# Reading substitutions in an antibody Fv designed against glutaredoxin

The target is a glutaredoxin from Gammaproteobacteria: MKNIKVLGSGCANCRKTCQVIEEVAFDAGETIQLEKVDAIEEIARYGILRTPGVVMDGKVVHSGGVPEREKVAQWFAHH

The starting Fv is: VH: EVQLVQSGAEVKKPGSSVKVSCKASGYTETKFAASWVRQAPGQGLEWMGVIDTRFDEINYAQKFQGRVTITADESTSTAYMELSSLRSEDTAVYYCARFVYRGGHLSTYWGQGTLVTVSS VL: NFMLTQPHSVSESPGKTVTISCTRSSGSISSDLLQWYQQRPGSAPTTVIYEFKRRMSGVPDRFSGSIDSSSNSASLTISGLKTEDEADYYCQSYDLEDFRFVFGGGTKLTVL

Folding the sequences together gives this model.
Amino acid sequence: MKNIKVLGSGCANCRKTCQVIEEVAFDAGETIQLEKVDAIEEIARYGILRTPGVVMDGKVVHSGGVPEREKVAQWFAHH
Amino acid sequence: EVQLVQSGAEVKKPGSSVKVSCKASGYTETKFAASWVRQAPGQGLEWMGVIDTRFDEINYAQKFQGRVTITADESTSTAYMELSSLRSEDTAVYYCARFVYRGGHLSTYWGQGTLVTVSS
Amino acid sequence: NFMLTQPHSVSESPGKTVTISCTRSSGSISSDLLQWYQQRPGSAPTTVIYEFKRRMSGVPDRFSGSIDSSSNSASLTISGLKTEDEADYYCQSYDLEDFRFVFGGGTKLTVL
């Protein structure tokens, strides 16, 4: 199970980002826990300069714009 | 402590280009974000653009789109700003502002400024 | 896109308290990443407040920052005003959604 935070103000791009992540995780058979974070202190904590930001298991994997589905699929690739 | 040192003053003719550098010391991370800001004589601070090497992102203020190029050299912790097709109204002090994210906090350090004078 | 509006000038006597406002035109004033810069004549700006309320190292505790959500504004407050506080002060926030930075127009503080 992967813990994913979407950082941002709850704008359309943030909502779309959540949707893309949920869809790609479903297609990949991945179990995720997705949290929307709009607390400004937590956004600052990760040094994000552009929203939406995406944090997966404590690591920033995306900043700025709705991520492409192919990029999100790479987050779920096994290493 | 983080310190930023910019390249020296320049005198340029209209139509030419200028490239200003901004080197950081006292900062050990290779990835960084930096903004360029100018100030014409007697005027306020005017944002020109930003680079964030962590995500390979650059954005320019609409006013400078097409004339400004911001780049970075991570190996030397140096940001660059190049402004082309110079006009007399581009006469200003050009500042770099470096964003430092350390210990969960994001703060800003400023370079000393670089005077660029555009005259015929 | 949003704007930050500051008074053009403020003045106050030594030892008194002055407050400089910074009003955001749209979207909520953020407690994150809003900064205050001091620029003395002939000098580069220096950061006095970051993250709306945190003082940079070396900045006296008589400088403080705050936000007021009801007026959608940030404030820089300088108590125990000294003549060396005479400077231009700028607020800055940025548009996290569009990756752009927004500066207020600046406030000239005169210490009489």
């Amino acid at each position: 199970m992967k813990n994913i935070k979407v950082l941002g103000s709850g704008c359309a791009n943030c909502r779309k980002t959540c949707q893309v992540i949920e869809e790609v995780a479903f297609d990949a058979g991945e179990t995720i826990q997705l949290e929307k974070v709009d607390a400004i202190e937590e956004i600052a904590r990760y040094g994000i300069l552009r929203t939406p930001g995406v944090v997966m298991d404590g690591k920033v994997v995306h900043s700025g714009g709705v991520p492409e589905r192919e990029k999100v699929a790479q987050w779920f690739a096994h290493h | 402590e983080v310190q930023l040192v910019q390249s020296g003053a320049e005198v340029k003719k209209p139509g030419s280009s200028v490239k200003v550098s901004c080197k950081a010391s006292g900062y050990t991370e290779t990835k960084f974000a930096a903004s360029w800001v100018r100030q014409a004589p007697g005027q306020g601070l005017e944002w020109m653009g930003v680079i964030d090497t962590r995500f390979d992102e650059i954005n320019y203020a609409q006013k400078f789109q097409g004339r400004v190029t911001i780049t970075a050299d991570e190996s030397t912790s140096t940001a660059y700003m190049e402004l082309s097709s110079l006009r007399s109204e581009d006469t200003a002090v050009y500042y770099c502002a470096r964003f430092v994210y350390r210990g969960g906090h994001l703060s800003t350090y400023w370079g000393q400024g670089t005077l660029v004078t555009v005259s015929s | 896109n949003f704007m930050l509006t500051q008074p053009h000038s403020v003045s106050e006597s030594p030892g008194k308290t002055v407050t400089i406002s910074c009003t955001r035109s749209s979207g909520s004033i953020s407690s994150d990443l809003l900064q205050w810069y001091q620029q003395r004549p002939g000098s580069a700006p220096t950061t006095v407040i970051y993250e709306f309320k945190r003082r940079m190292s070396g900045v006296p505790d008589r400088f403080s920052g705050s936000i007021d959500s009801s007026s959608n504004s940030a404030s820089l407050t300088i108590s125990g005003l000294k003549t060396e506080d005479e400077a231009d002060y700028y607020c800055q926030s940025y548009d996290l959604e569009d990756f752009r930075f927004v500066f207020g127009g600046g406030t000239k503080l005169t210490v009489l």

The site centres on the target loop from Gly47 to Thr51, which offers backbone groups, hydrophobic Leu49 and charged Arg50. Around it lie a helix bearing Ile40 to Tyr46, a strand bearing Val60 to Ser63, and a loop bearing Ser9 and Cys11.

Structures and binding changes alike come from a model's predictions, not from measurement. Numbering is sequential along each chain. Binder residues are marked heavy or light, and unmarked residues are the target's. Each trial modifies the parent, the best design so far.

## Trial 1: light serine 30 to glycine

Light Ser30 only grazes Ile40. Does removing its side chain matter?

Prediction: The variant is predicted to bind more tightly and becomes the parent. Glycine also grazes Ile40, while heavy Phe99 gains contact with Leu49. The local contacts do not explain the gain, though a more flexible loop may help the Fv settle.

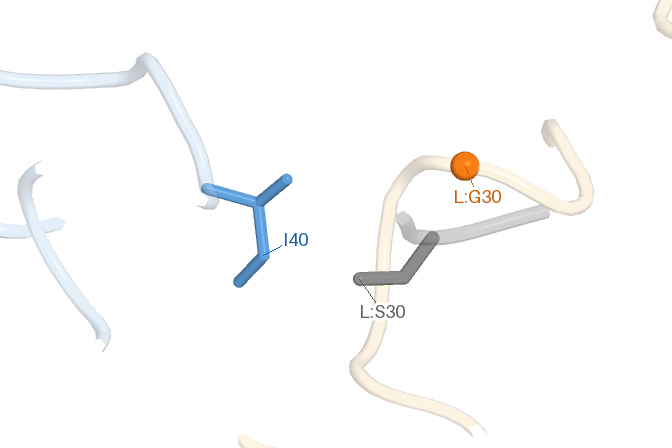
Light serine 30 to glycine beside Ile40, with the old side chain gray, the new orange and target residues blue. Each close-up shows one of several predicted models, with close polar atoms joined by dashes; the text follows the consensus of the predictions, so the two can differ.

## Trial 2: heavy arginine 54 to phenylalanine, light leucine 96 to lysine

Heavy Arg54 hydrogen-bonds to the Gly47 backbone. Light Leu96 lies against Leu49 and Thr51, bonding backbone to backbone with the latter. What follows from replacing both?

Prediction: The pair is predicted to impair binding severely, and the parent stays. No reliable pose emerges. Phenylalanine cannot supply arginine's hydrogen bond, and lysine brings charge to a hydrophobic contact, so either could be responsible.

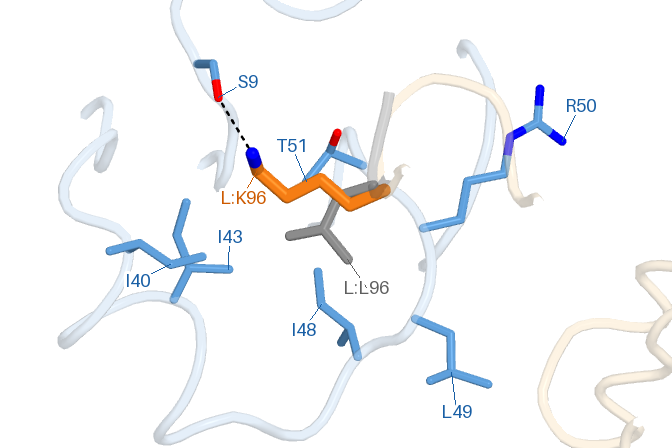
Light leucine 96 to lysine, with Ile48, Leu49, Arg50 and Thr51.

## Trial 3: heavy leucine 106 to phenylalanine, light aspartate 95 to leucine

Heavy Leu106 rests on Leu49, which light Asp95 scarcely reaches. How does extra hydrophobic surface fare?

Prediction: This variant is predicted to bind more weakly and is dropped. The ring covers Gly47, Ile48 and Leu49, while light Leu95 has no lasting contact. New contacts appear elsewhere, including a hydrogen bond from light Tyr94 to the Leu49 backbone, so the contacts leave the loss unexplained.

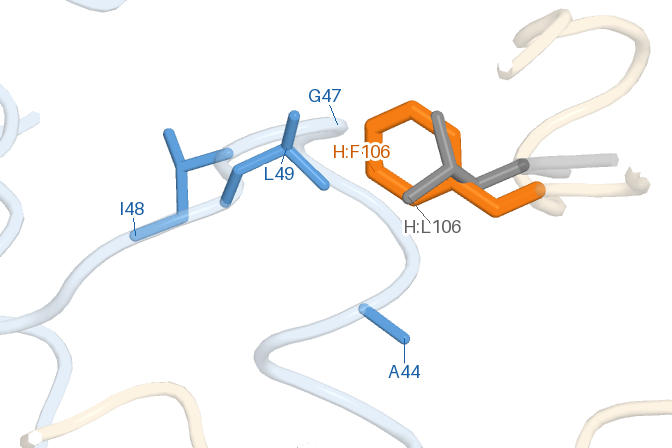
Heavy leucine 106 to phenylalanine, with Ala44, Gly47, Ile48 and Leu49.

## Trial 4: heavy glutamate 57 to asparagine

Heavy Glu57 forms a salt bridge with Arg50. What does a shorter, neutral amide do?

Prediction: Asparagine is predicted to boost binding and is carried forward. It hydrogen-bonds to Arg50 and to the Ser63 backbone. An amide can both donate and accept, and linking loop to strand seems worth more here than pairing charges.

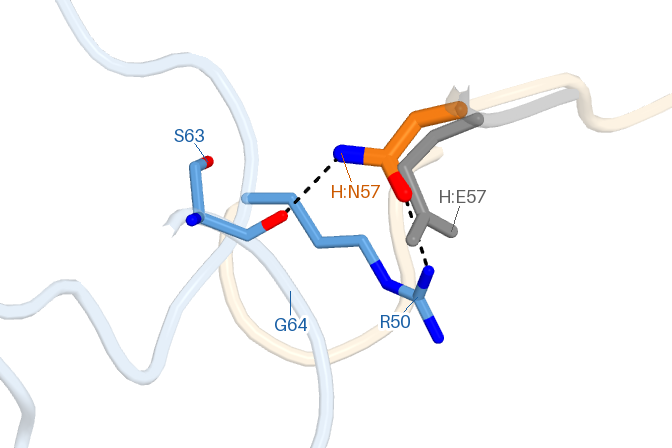
Heavy glutamate 57 to asparagine, with Arg50, Ser63 and Gly64.

## Trial 5: heavy tyrosine 101 to histidine, light phenylalanine 99 to glutamine

Heavy Tyr101 lies along Arg45, Tyr46 and Gly47, hydrogen-bonding to the Arg45 backbone. Light Phe99 covers Leu49 and Arg50. How do smaller, polar replacements compare?

Prediction: Together they are predicted to diminish binding, so the parent stands. Histidine keeps the backbone bond but stops packing against Arg45. Glutamine loses Leu49, and heavy Asn57 loses its bond to Arg50. Uncovering Leu49 is a plausible cause, though neither substitution is isolated.

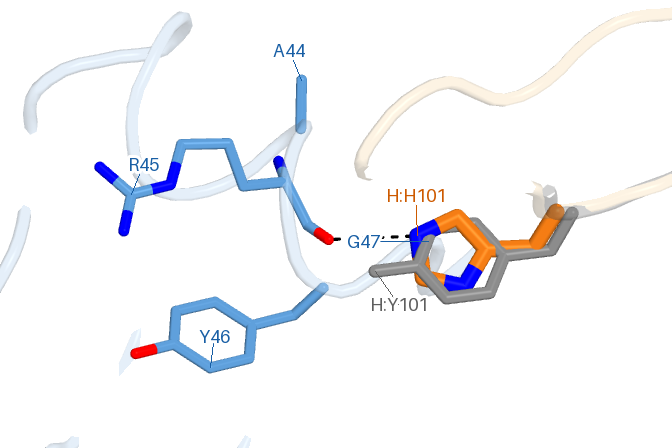
Heavy tyrosine 101 to histidine, with Arg45, Tyr46 and Gly47.

## Trial 6: heavy arginine 54 to aspartate, heavy leucine 106 to threonine

Heavy Arg54 bonds to the Gly47 backbone, and heavy Leu106 touches Leu49. What happens with a reversed charge and a small polar side chain?

Prediction: The design is predicted to bind far more weakly and is set aside, with no dependable pose to inspect. Aspartate cannot replace arginine as a donor, and threonine offers Leu49 less hydrophobic surface; both may contribute.

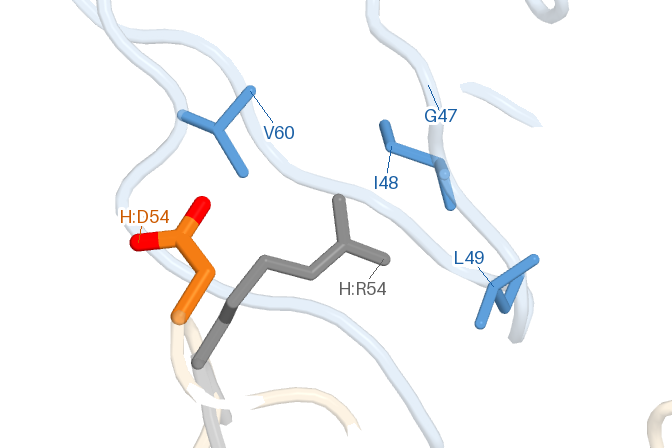
Heavy arginine 54 to aspartate, with Gly47, Ile48, Leu49 and Val60.

## Trial 7: heavy asparagine 57 to valine

Heavy Asn57 hydrogen-bonds to Arg50 and Ser63. How does a nonpolar residue of similar size compare?

Prediction: Valine is predicted to diminish binding sharply, so asparagine stays. It only brushes those residues, and its side chain cannot hydrogen-bond. Since glutamate also interacts with Arg50, this position appears to need a polar group.

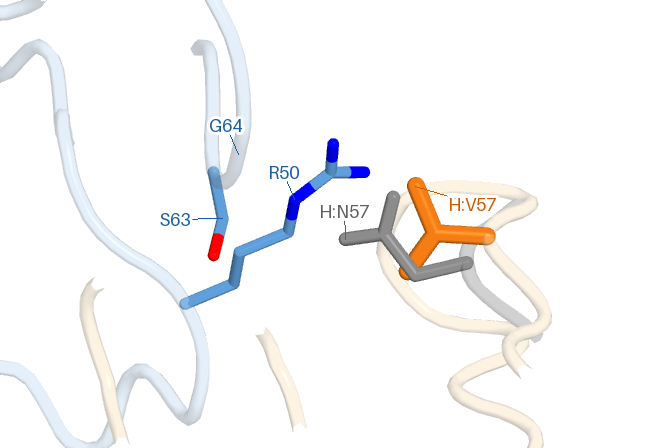
Heavy asparagine 57 to valine, with Arg50, Ser63 and Gly64.

## Trial 8: heavy leucine 106 to phenylalanine, light glycine 30 to arginine

Heavy Leu106 meets Leu49, while light Gly30 skims Ile40. What does enlarging both do?

Prediction: The substitutions are predicted to impair binding greatly, and neither is kept. Phenylalanine contacts Gly47 and Leu49, and arginine reaches Ile40, but heavy Phe99 and light Phe101 lose Leu49. The added bulk may disturb neighbouring packing.

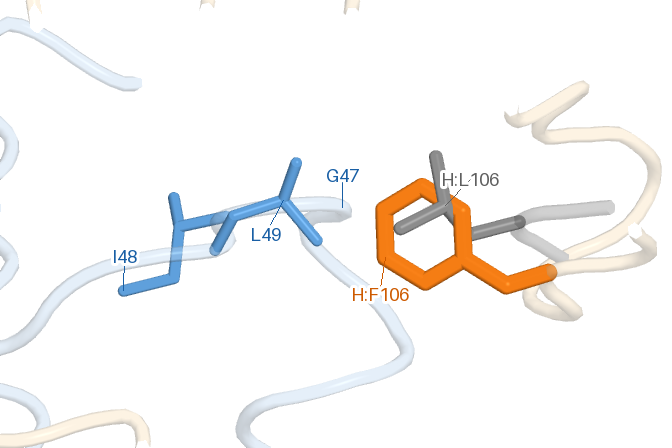
Heavy leucine 106 to phenylalanine, with Gly47, Ile48 and Leu49.

## Trial 9: heavy phenylalanine 99 to isoleucine, heavy tyrosine 101 to histidine

Heavy Phe99 sits against Leu49, and heavy Tyr101 spans Arg45 to Gly47. What does shrinking both do?

Prediction: The combination is predicted to improve binding and becomes the parent. Isoleucine holds Leu49, while histidine retains Tyr46, Gly47 and the Arg45 backbone bond. Heavy Leu106 shifts from Leu49 to Gly47, and light Phe101 leaves Leu49. Smaller residues may fit more comfortably, but neither earns the credit alone. Histidine's presence here points suspicion at glutamine in trial 5.

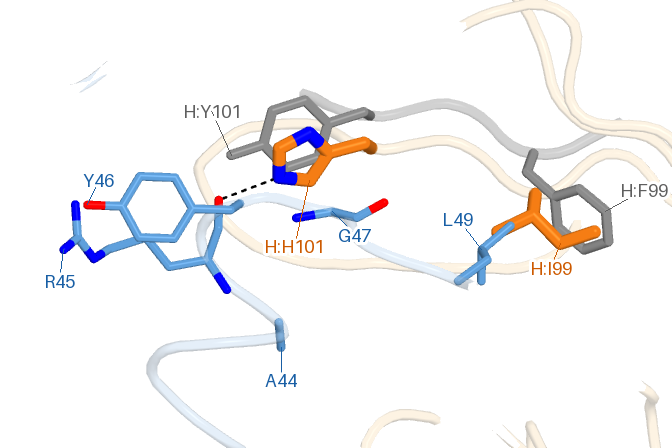
Heavy phenylalanine 99 to isoleucine and heavy tyrosine 101 to histidine, with Arg45, Tyr46, Gly47 and Leu49.

## Trial 10: light phenylalanine 99 to tyrosine

Light Phe99 covers Leu49 and Arg50. Does adding a hydroxyl matter?

Prediction: Binding is predicted to stay about level, and the parent remains. Tyrosine covers the same residues, suggesting that the shared ring does the work.

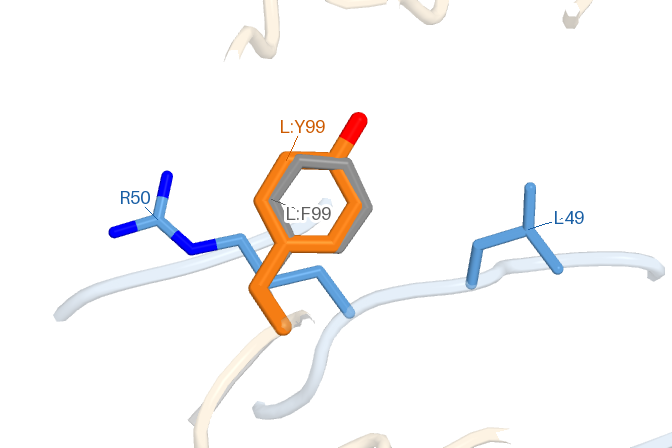
Light phenylalanine 99 to tyrosine, with Leu49 and Arg50.

## Trial 11: light aspartate 32 to phenylalanine, light leucine 33 to valine

Light Asp32 hardly reaches Ile40, while light Leu33 rests on Ile40 and Ala44. What comes of shifting bulk between them?

Prediction: The variant is predicted to bind about as tightly and is not adopted. Phenylalanine meets Ile40, Ile43 and Ala44 as valine withdraws. Heavy His101 and heavy Leu106 gain contacts, but light Leu96 loses a hydrogen bond to Thr51. Gains and losses may cancel.

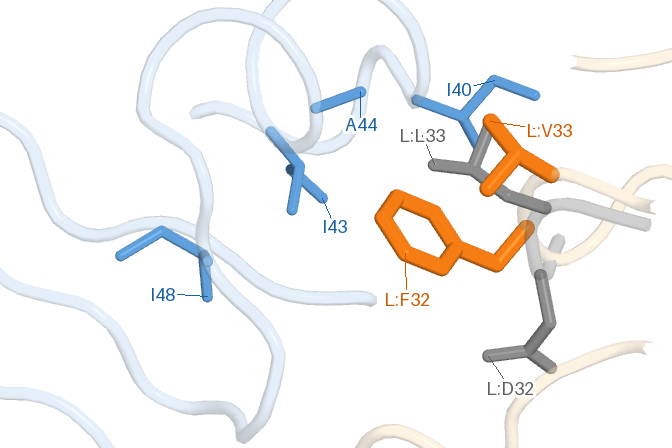
Light aspartate 32 to phenylalanine and light leucine 33 to valine, with Ile40, Ile43 and Ala44.

## Trial 12: light leucine 33 to isoleucine

Light Leu33 contacts Ile40 and Ala44. Does its branching matter?

Prediction: Little change in binding is predicted, so leucine stays. Isoleucine keeps these contacts, and light Leu96 picks up Ile43. The helix surface seems to accept either shape.

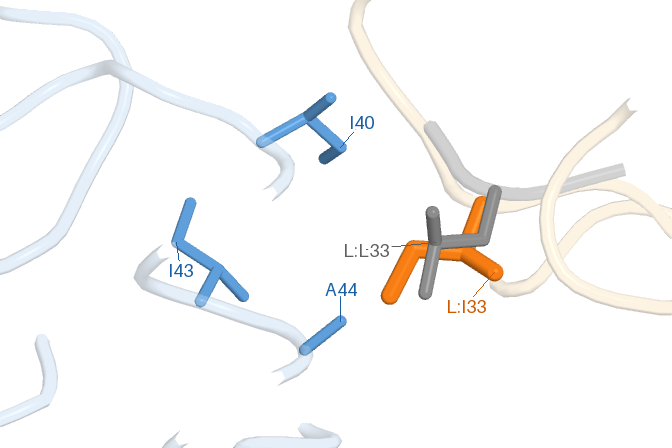
Light leucine 33 to isoleucine, with Ile40, Ile43 and Ala44.

## Trial 13: light tyrosine 94 to alanine, light phenylalanine 99 to tryptophan

Both original rings touch Leu49, and light Phe99 also meets Arg50. What if one goes and the other grows?

Prediction: The exchange is predicted to diminish binding and is discarded. Tryptophan keeps the packing and hydrogen-bonds to the Leu49 backbone, and heavy Leu106 gains contacts. However, alanine makes no stable contact, and light Leu96 loses a bond to Thr51. Removing tyrosine may outweigh the gains, or tryptophan may crowd the loop.

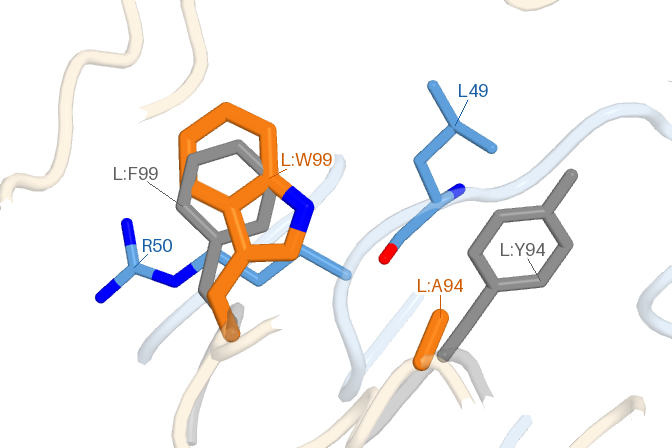
Light tyrosine 94 to alanine and light phenylalanine 99 to tryptophan, with Leu49 and Arg50.

## Trial 14: heavy glycine 104 to phenylalanine

Heavy Gly104 lightly brushes Ala44 and Arg45. What does a ring do here?

Prediction: Predicted binding is essentially unchanged, and glycine stays. The ring lies against Arg45, perhaps too near the interface's edge to add much.

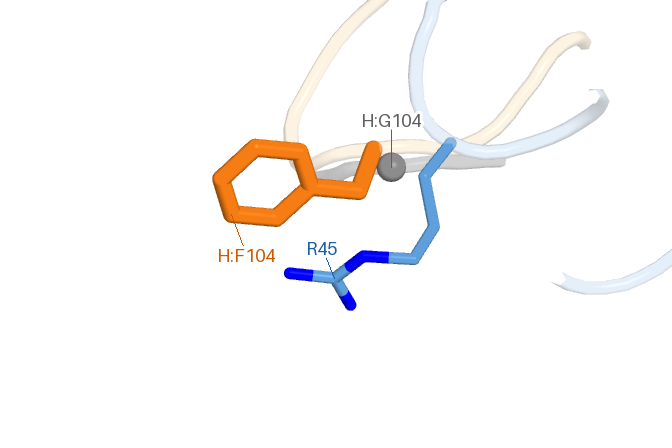
Heavy glycine 104 to phenylalanine, with Arg45.

## Trial 15: light leucine 96 to methionine

Light Leu96 nestles against Leu49 and Thr51, hydrogen-bonding to Thr51 through its backbone. How does an unbranched hydrophobic residue compare?

Prediction: The variant is predicted to bind comparably, and the parent is retained. Methionine keeps the packing and backbone pairing and adds Ile43, but gives up another bond to Thr51. The trade appears even.

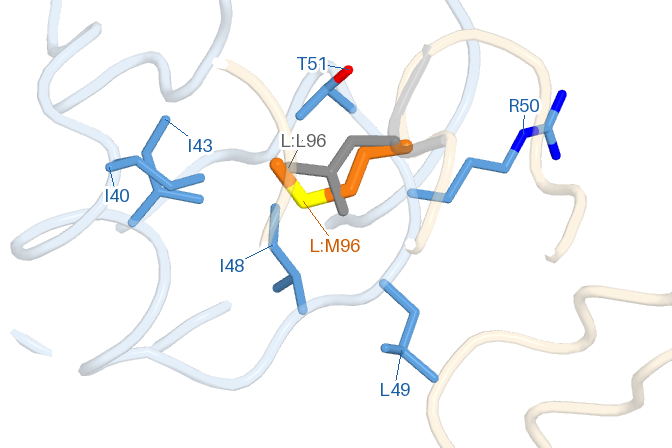
Light leucine 96 to methionine, with Ile43, Leu49 and Thr51.

## Trial 16: light glutamate 97 to tyrosine

Light Glu97 leans on Cys11. What follows from swapping charge for a ring?

Prediction: Tyrosine is predicted to leave binding much as it is, so glutamate remains. It also contacts Cys11, suggesting that this contact does not depend on charge.

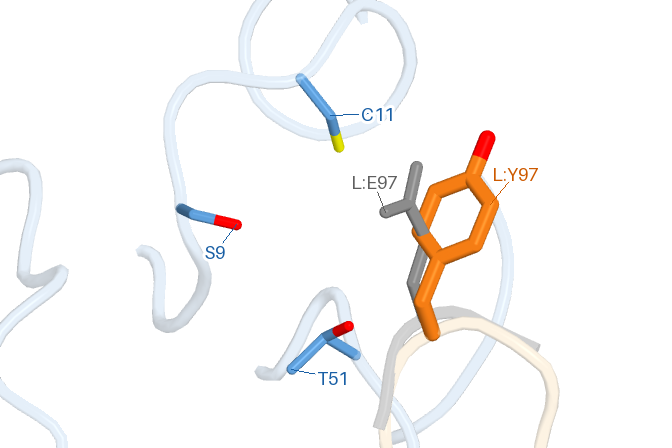
Light glutamate 97 to tyrosine, with Ser9, Cys11 and Thr51.

## The resulting design

The best design combines light serine 30 to glycine, heavy glutamate 57 to asparagine, heavy phenylalanine 99 to isoleucine and heavy tyrosine 101 to histidine. It is predicted to bind far more tightly than the start, with a confidently modelled interface.

Its sequence is: VH: EVQLVQSGAEVKKPGSSVKVSCKASGYTETKFAASWVRQAPGQGLEWMGVIDTRFDNINYAQKFQGRVTITADESTSTAYMELSSLRSEDTAVYYCARIVHRGGHLSTYWGQGTLVTVSS VL: NFMLTQPHSVSESPGKTVTISCTRSSGSIGSDLLQWYQQRPGSAPTTVIYEFKRRMSGVPDRFSGSIDSSSNSASLTISGLKTEDEADYYCQSYDLEDFRFVFGGGTKLTVL

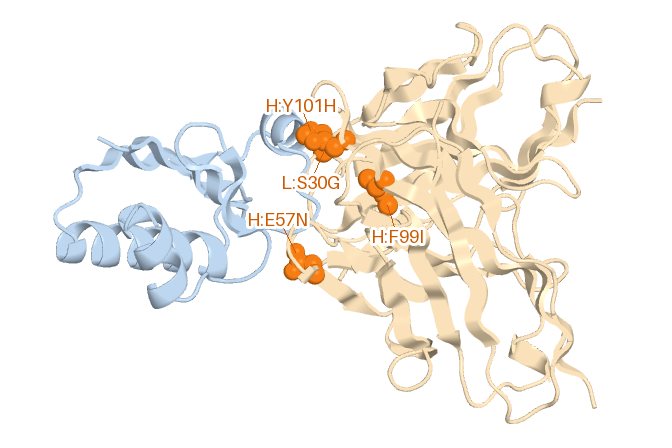
The whole final complex, with the target pale blue, the binder pale orange and side chains that differ from the start as orange spheres.

## What this target wants

The predictions favor hydrophobic cover around Leu49: heavy Ile99, light Tyr94, leucine or methionine at light 96, and phenylalanine or tyrosine at light 99. Around it they favor hydrogen bonds to the target's backbone, from heavy Arg54 to Gly47, heavy His101 to Arg45, light Leu96 to Thr51, and heavy Asn57 to Ser63. Asparagine at heavy 57, which also engages Arg50, and glycine at light 30 have the most direct support; several other preferences rest on paired substitutions.

Light 33, light 97 and heavy 104 tolerate the alternatives tried without benefit. The predictions disfavor valine at heavy 57, along with combinations that remove heavy Arg54, put phenylalanine at heavy 106, or swap Leu49's partners for polar or very small residues. Extra contacts alone do not ensure tighter predicted binding.